Interviewer: A tryptophan offers its broad ring from a helix of our target, a DinB superfamily protein from Pirellula sp. SH-Sr6A. The starting design is a 69-residue minibinder.

Target: MSNNRRDVSGIRMCLNHSQSGIEEGLVELEQDFRIWFEHPHQRPYWSKLMEHLVSFRWVLDQHFTRVAGEGYLEHVACQRPGLYSDLRDIECWQWRLIDRLDSIIHDVQTFDSQRDEIADIEDEFRRLHGEILDEESQERLLVERGLA

Starting binder: MTPVEIARELVERAKATDDLDVLEELKDAMLAVVADVLINGGGDSSDTTKELFELMDELNREIQKKEAQ

Here is the predicted structure of the unmutated complex.
Amino acid sequence: MSNNRRDVSGIRMCLNHSQSGIEEGLVELEQDFRIWFEHPHQRPYWSKLMEHLVSFRWVLDQHFTRVAGEGYLEHVACQRPGLYSDLRDIECWQWRLIDRLDSIIHDVQTFDSQRDEIADIEDEFRRLHGEILDEESQERLLVERGLA
Amino acid sequence: MTPVEIARELVERAKATDDLDVLEELKDAMLAVVADVLINGGGDSSDTTKELFELMDELNREIQKKEAQ
Repeated sequence: MSNNRRDVSGIRMCLNHSQSGIEEGLVELEQDFRIWFEHPHQRPYWSKLMEHLVSFRWVLDQHFTRVAGEGYLEHVACQRPGLYSDLRDIECWQWRLIDRLDSIIHDVQTFDSQRDEIADIEDEFRRLHGEILDEESQERLLVERGLA
Repeated sequence: MTPVEIARELVERAKATDDLDVLEELKDAMLAVVADVLINGGGDSSDTTKELFELMDELNREIQKKEAQ
């Protein structure tokens, strides 16, 4: 019993640390999109946005690998029967978030000023930003339910 | 050529030029390689992806070095 609670508490700290990297990346990308929107023909701003997008994609993927499958949340779900369906819902959500991020990366990579508007891509990222924060909150909630 | 072999070639080409316009093109090509592997799974392991990011960092260091000249 005490080892299980210490294990979950350690998982809480690791999860929060990993989530901090996600939040830093999201803030950075919000600024990158704003700068690109303000200077749409300046290639260094597009290039910086692309660099931070691919880096964030890797950071987000590594985070989900750490927390799902055989990671942090699976460890918690093993301690509390009944959490498995919630874990599977989170994993499905993570896949959808990755798919949406990949769509944004593709849209930035193939941006055509005669056909596309930067504001539309920035709006999709802003919505994705909010959904990632919501998903991160559900990860924390699953860990707290494992403590109960 | 594998994505890693392509990325290594981009770094070698960056070492061989002082032309900043060419360096910008090499950076864009590297970003395309990395994005393709991430989105389409062109590499089949996290080790491949980690090596690609290390090569992108190396390319960035070459570019910074040439810009400082």

How do they meet?

Designer: That tryptophan is the target's W58, in a helical site with nonpolar M50 and V54 and charged R43 and E51. The binder's second and third helices lie against it. Every structure and binding effect here is a model's prediction, not an experimental finding.

Interviewer: Round one makes the replacement T49→I in the binder's third helix. What happens?

Designer: Predicted binding is stronger. Both residues rest against the target's W58, but isoleucine lacks threonine's hydroxyl and probably suits the ring better. This becomes the parent sequence, the best so far, against which the next round is judged.

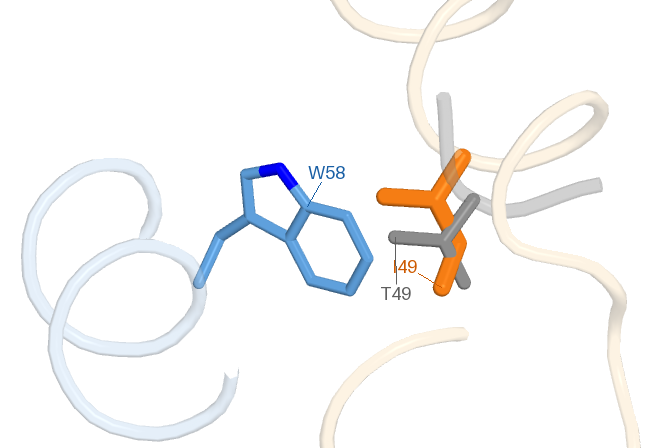
T49→I beside the target's W58, with the old side chain gray, the new one orange and target residues blue. Only one of the repeated predictions is pictured each time, with dashes for its possible hydrogen bonds; the discussion ignores those that don't recur across predictions.

Interviewer: What about L31→A/I49→T?

Designer: Predicted affinity falls sharply, so the parent sequence stays. Leucine, on the second helix, covers the target's M50 and E51, whereas alanine only grazes E51 and V54. Threonine loses steady contact with W58. Undoing round one presumably costs something, and the smaller residue at 31 may add to that.

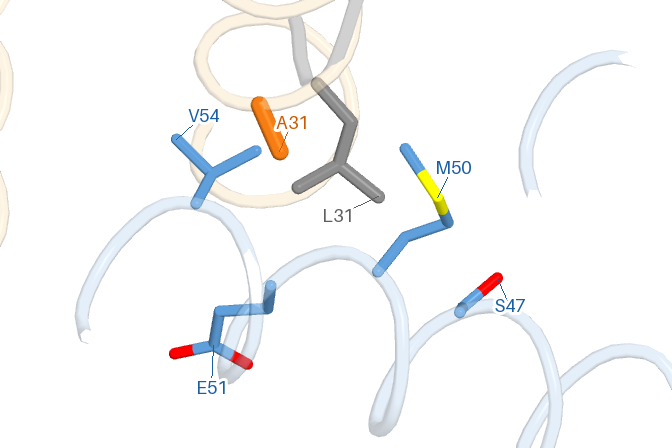
L31→A with the target's S47, M50, E51 and V54.

Interviewer: And E24→M, on the second helix?

Designer: Predicted affinity is essentially unchanged, and glutamate stays. Methionine leans on the target's R43 as glutamate does, suggesting that this contact needs no negative charge.

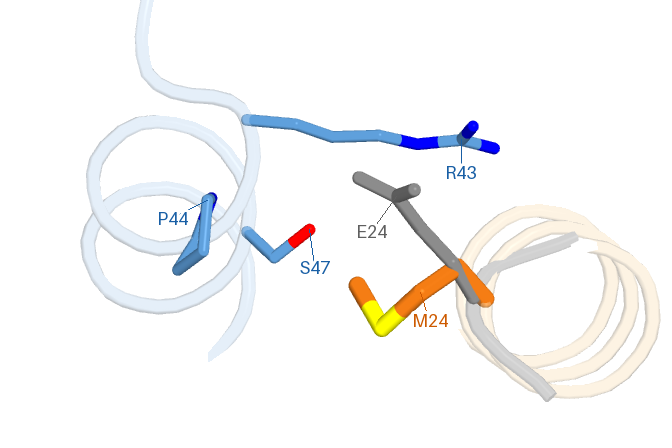
E24→M with the target's R43, P44 and S47.

Interviewer: How does L31→F fare?

Designer: It underperforms badly in silico and is dropped. The ring reaches the target's W46 and S47 as well as M50 and E51, but the binder's N60 loses its hydrogen bond to E51. The extra bulk may shift how the helices sit.

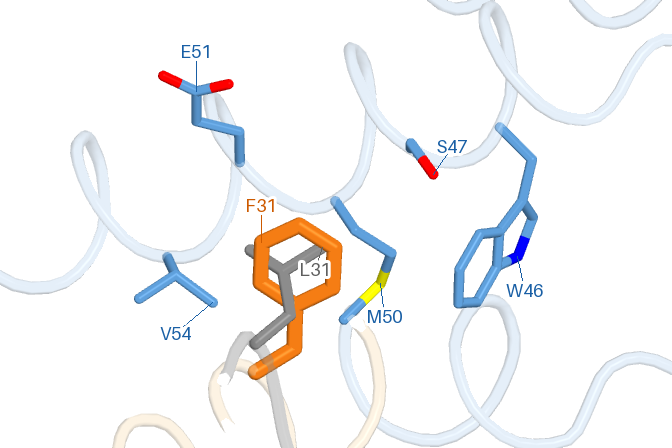
L31→F with the target's W46, S47, M50, E51 and V54.

Interviewer: Round five pairs D28→I/K50→E.

Designer: Predicted affinity rises, and both enter the parent sequence. Position 28, on the second helix, gives up a salt bridge to the target's R43 but stays against W46, a plausible partner for isoleucine. On the third helix, glutamate meets the target's W58, where lysine has no steady contact. The binder's E24 also trades its R43 contact for a hydrogen bond to the target's S47. Either replacement could be responsible.

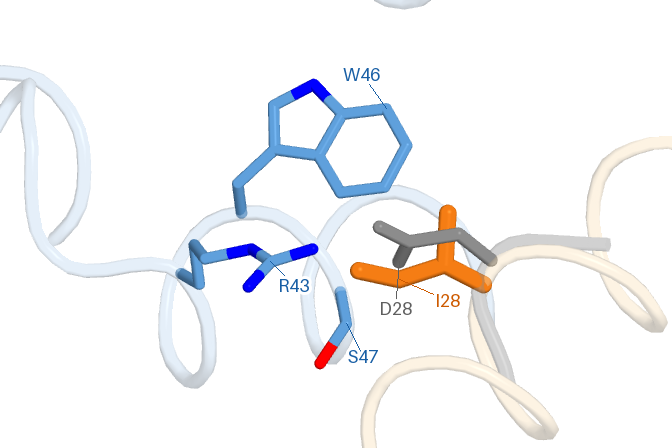
D28→I with the target's R43, W46 and S47.

Interviewer: What comes of K27→R/L38→A, both on the second helix?

Designer: Predicted binding is much weaker, so neither is kept. Lysine's salt bridge to the target's E51 disappears, and arginine merely brushes S47. Alanine retains the backbone hydrogen bond to the target's R57 but loses leucine's fit against V54, R57 and W58. Both losses could matter.

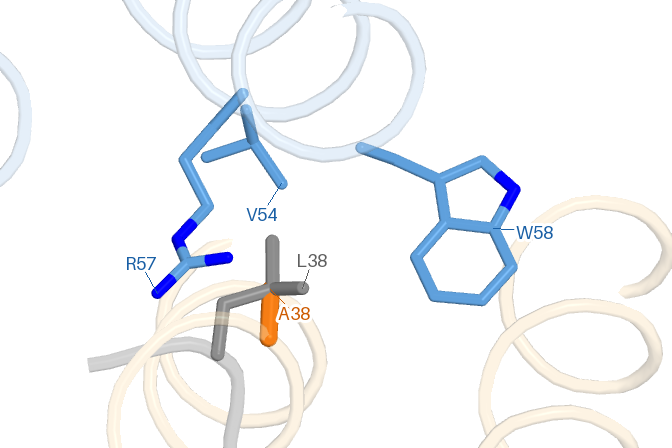
L38→A with the target's V54, R57 and W58.

Interviewer: And M56→H, on the third helix?

Designer: Predicted affinity is far lower, and methionine stays. It lies against the target's V54, while histidine sits against E51, and the hydrogen bonds from the binder's E24 and N60 vanish. A rigid, polar ring may fit poorly where a flexible, nonpolar chain can adapt.

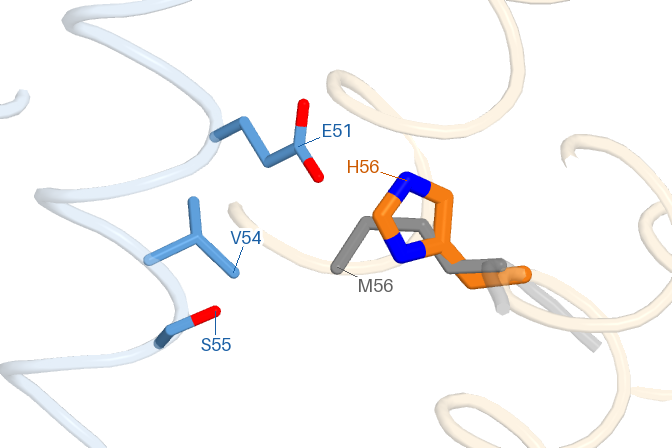
M56→H with the target's E51, V54 and S55.

Interviewer: Round eight is E25→D, on the second helix.

Designer: This outperforms the parent sequence in silico and takes its place. Both acids form a salt bridge with the target's R43. With aspartate, the binder's D21 gains a backbone hydrogen bond to R43, E24 touches R43 again, and K27 meets the target's S47. The shorter side chain may draw this end of the helix closer.

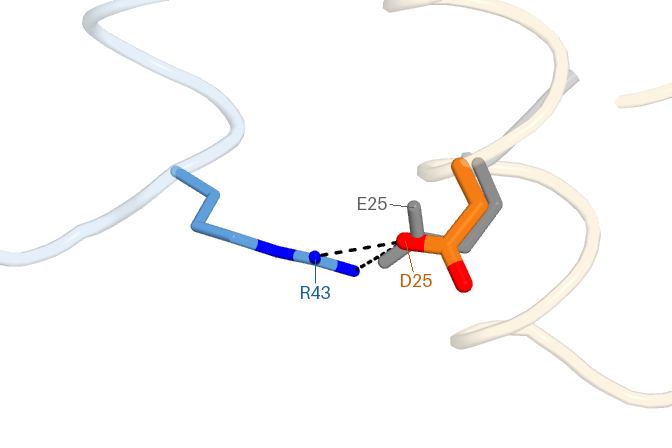
E25→D with the target's R43.

Interviewer: What does L38→H do?

Designer: Predicted binding is weaker, so leucine remains. Histidine keeps the contacts with the target's V54, R57 and W58 and adds a hydrogen bond to V54's backbone. But the binder's D21 and K27 lose their new contacts, and the added bond may not repay placing a polar ring in a largely nonpolar patch.

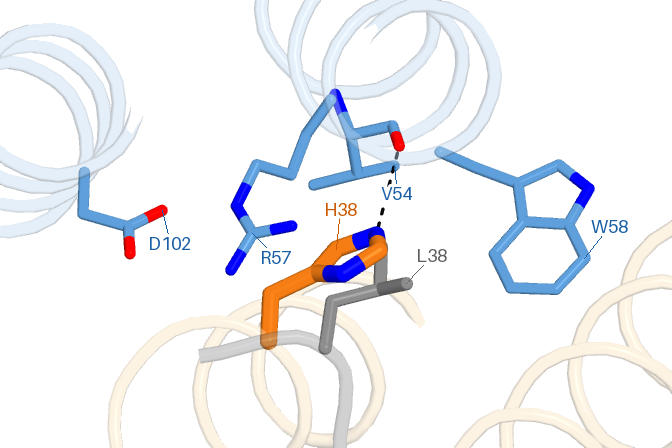
L38→H with the target's V54, R57, W58 and D102.

Interviewer: And D21→E/V34→N, along the second helix?

Designer: Predicted affinity falls, and the pair is discarded. Glutamate preserves the backbone hydrogen bond to the target's R43, while asparagine hardly reaches V54, which valine sits against. That lost nonpolar contact is the likelier cause, though the round cannot separate the two.

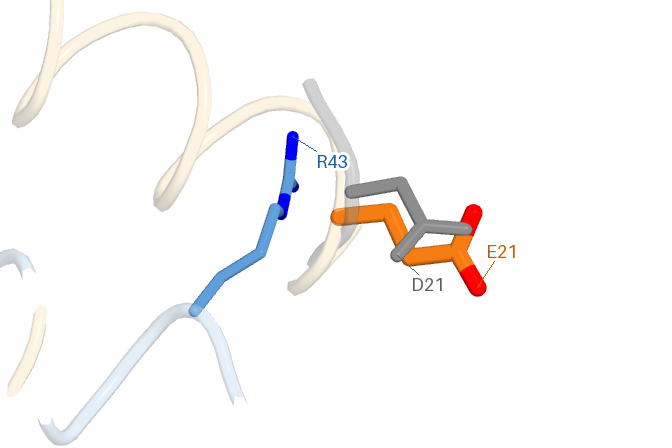
D21→E with the target's R43.

Interviewer: What about I39→N, at that helix's far end?

Designer: Predicted affinity drops steeply, so isoleucine stays. It lies against the target's D102 and I105, whereas asparagine hydrogen-bonds to H106. The binder's D36 gains a hydrogen bond to the target's Q109, but D21 and E24 let go of R43. The binder seems to shift, with new polar bonds failing to make up for the lost fit.

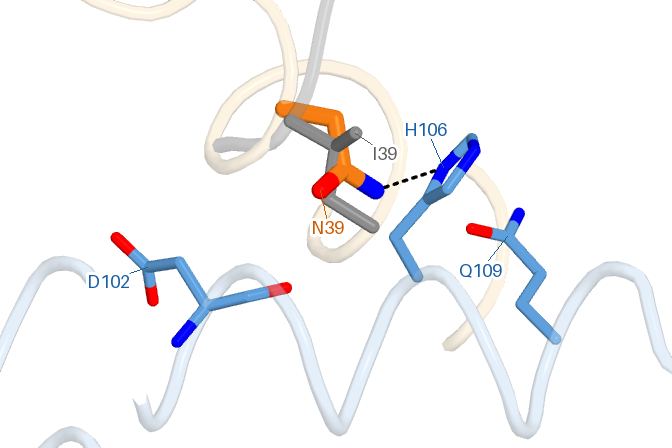
I39→N with the target's D102, H106 and Q109, the old binder overlaid on the new pose.

Interviewer: Round twelve is V34→I.

Designer: Predicted binding is about the same, and valine is retained. Both touch the target's V54, so there seems to be room for the extra carbon, but no reward.

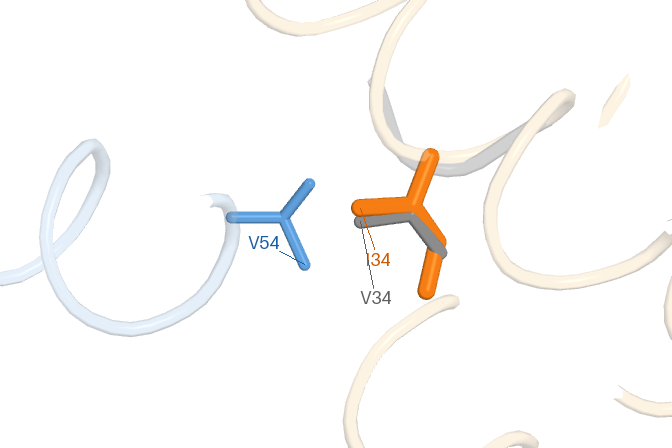
V34→I with the target's V54.

Interviewer: How about I28→R/L31→H?

Designer: Predicted binding is far weaker, and neither carries forward. Arginine keeps isoleucine's contact with the target's W46 but not with R43, whose positive charge may repel it. Histidine touches the target's S47, M50 and E51 as leucine does, yet the binder's K27 loses its salt bridge to E51. Either added polar group could be costly.

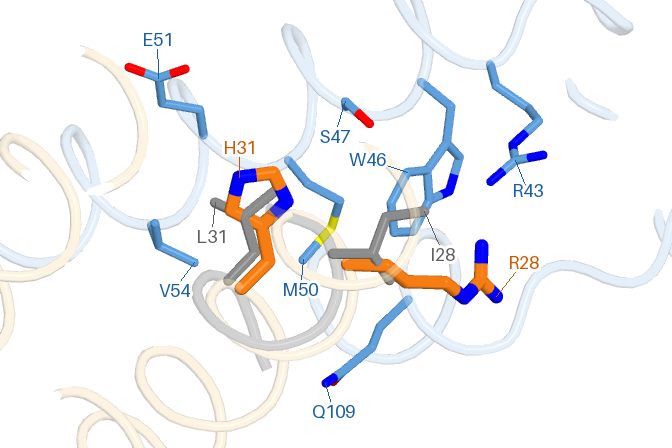
I28→R/L31→H with the target's R43, W46, S47, M50, E51, V54 and Q109.

Interviewer: And D25→L/L31→S?

Designer: The pair underperforms heavily in silico, leaving the parent sequence in place. Leucine at 25 cannot form aspartate's salt bridge to the target's R43, and serine only skims the S47, M50 and E51 surface that the binder's L31 covers. A charge pair and a nonpolar contact go together, so their shares are unknown.

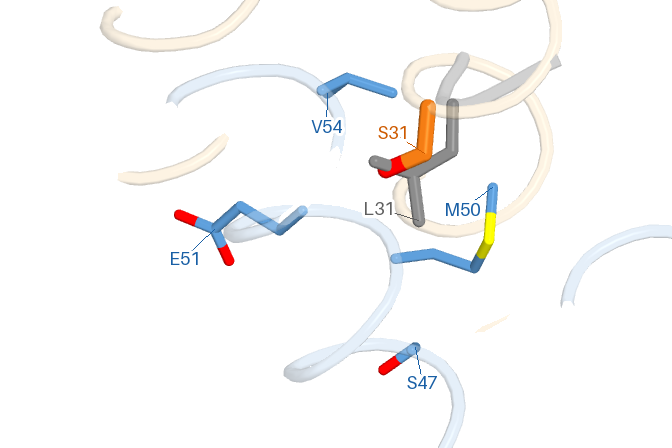
L31→S with the target's S47, M50, E51 and V54.

Interviewer: What happens with E50→V/F53→I, on the third helix?

Designer: Predicted affinity is lower, so both are set aside. Valine meets the target's W58, which glutamate only brushes in the current parent sequence. But isoleucine at 53 touches W58 alone, whereas phenylalanine spans V54, S55 and W58. Losing that broad ring may outweigh anything valine adds.

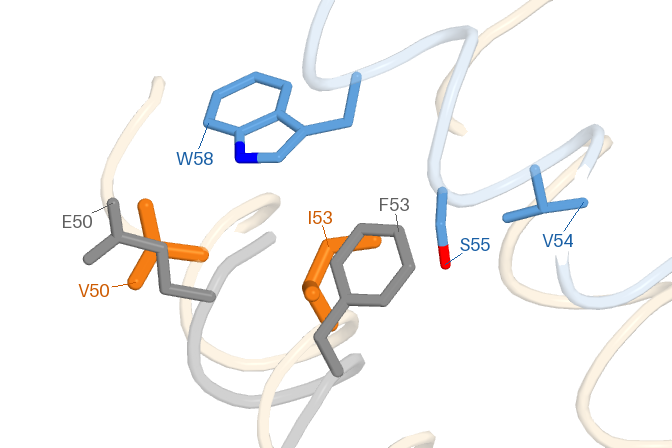
E50→V/F53→I with the target's V54, S55 and W58.

Interviewer: And L31→F on the current parent sequence?

Designer: Predicted binding is again much weaker, and leucine stays. The ring adds the target's W46 to leucine's contacts, but the binder's K27 loses its salt bridge to the target's E51, and the binder's D57 ends up near that same negative charge. As in round four, bulk here appears to disturb the polar contacts around E51.

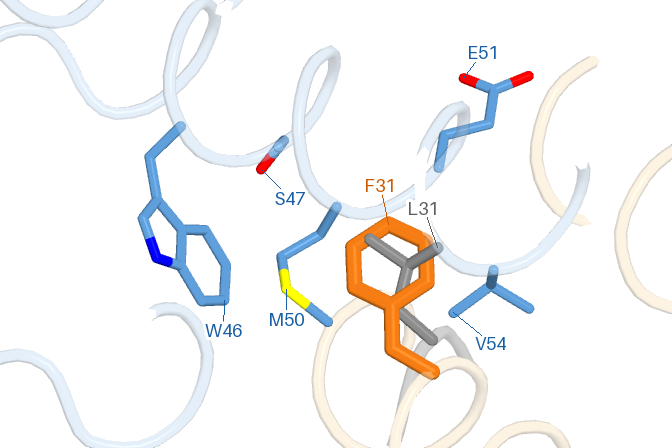
L31→F with the target's W46, S47, M50, E51 and V54.

Interviewer: Which design is best overall?

Designer: The one from round eight, carrying E25→D/D28→I/T49→I/K50→E. Its predicted affinity is far higher than the starting design's, and its interface is modelled with confidence.

Final binder: MTPVEIARELVERAKATDDLDVLEDLKIAMLAVVADVLINGGGDSSDTIEELFELMDELNREIQKKEAQ

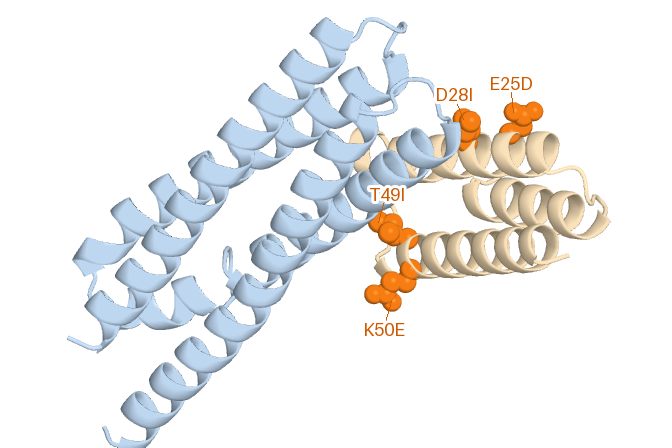
The final complex, with the target pale blue, the binder pale orange and side chains that differ from the start as orange spheres.

Interviewer: So what does this target want from a binder?

Designer: The predictions favor a closely fitted nonpolar core. That means leucine at binder position 31 over the target's M50 and E51, valine or isoleucine at 34 against V54, and isoleucine at 39 against D102 and I105. The binder's L38, I49 and F53 surround the target's W58, and position 56 prefers methionine to histidine.

Around that core, they favor aspartate at 25 for the target's R43, with the binder's K27 and N60 holding the target's E51. Isoleucine at 28 and glutamate at 50 are supported only as a pair, while position 24 tolerates methionine.

The predictions argue against polar residues at 38, 39 and 56, even where they add hydrogen bonds, and against moving away from leucine at 31. Every variant tried there, smaller, larger or more polar, has much weaker predicted binding, although only phenylalanine is tested alone.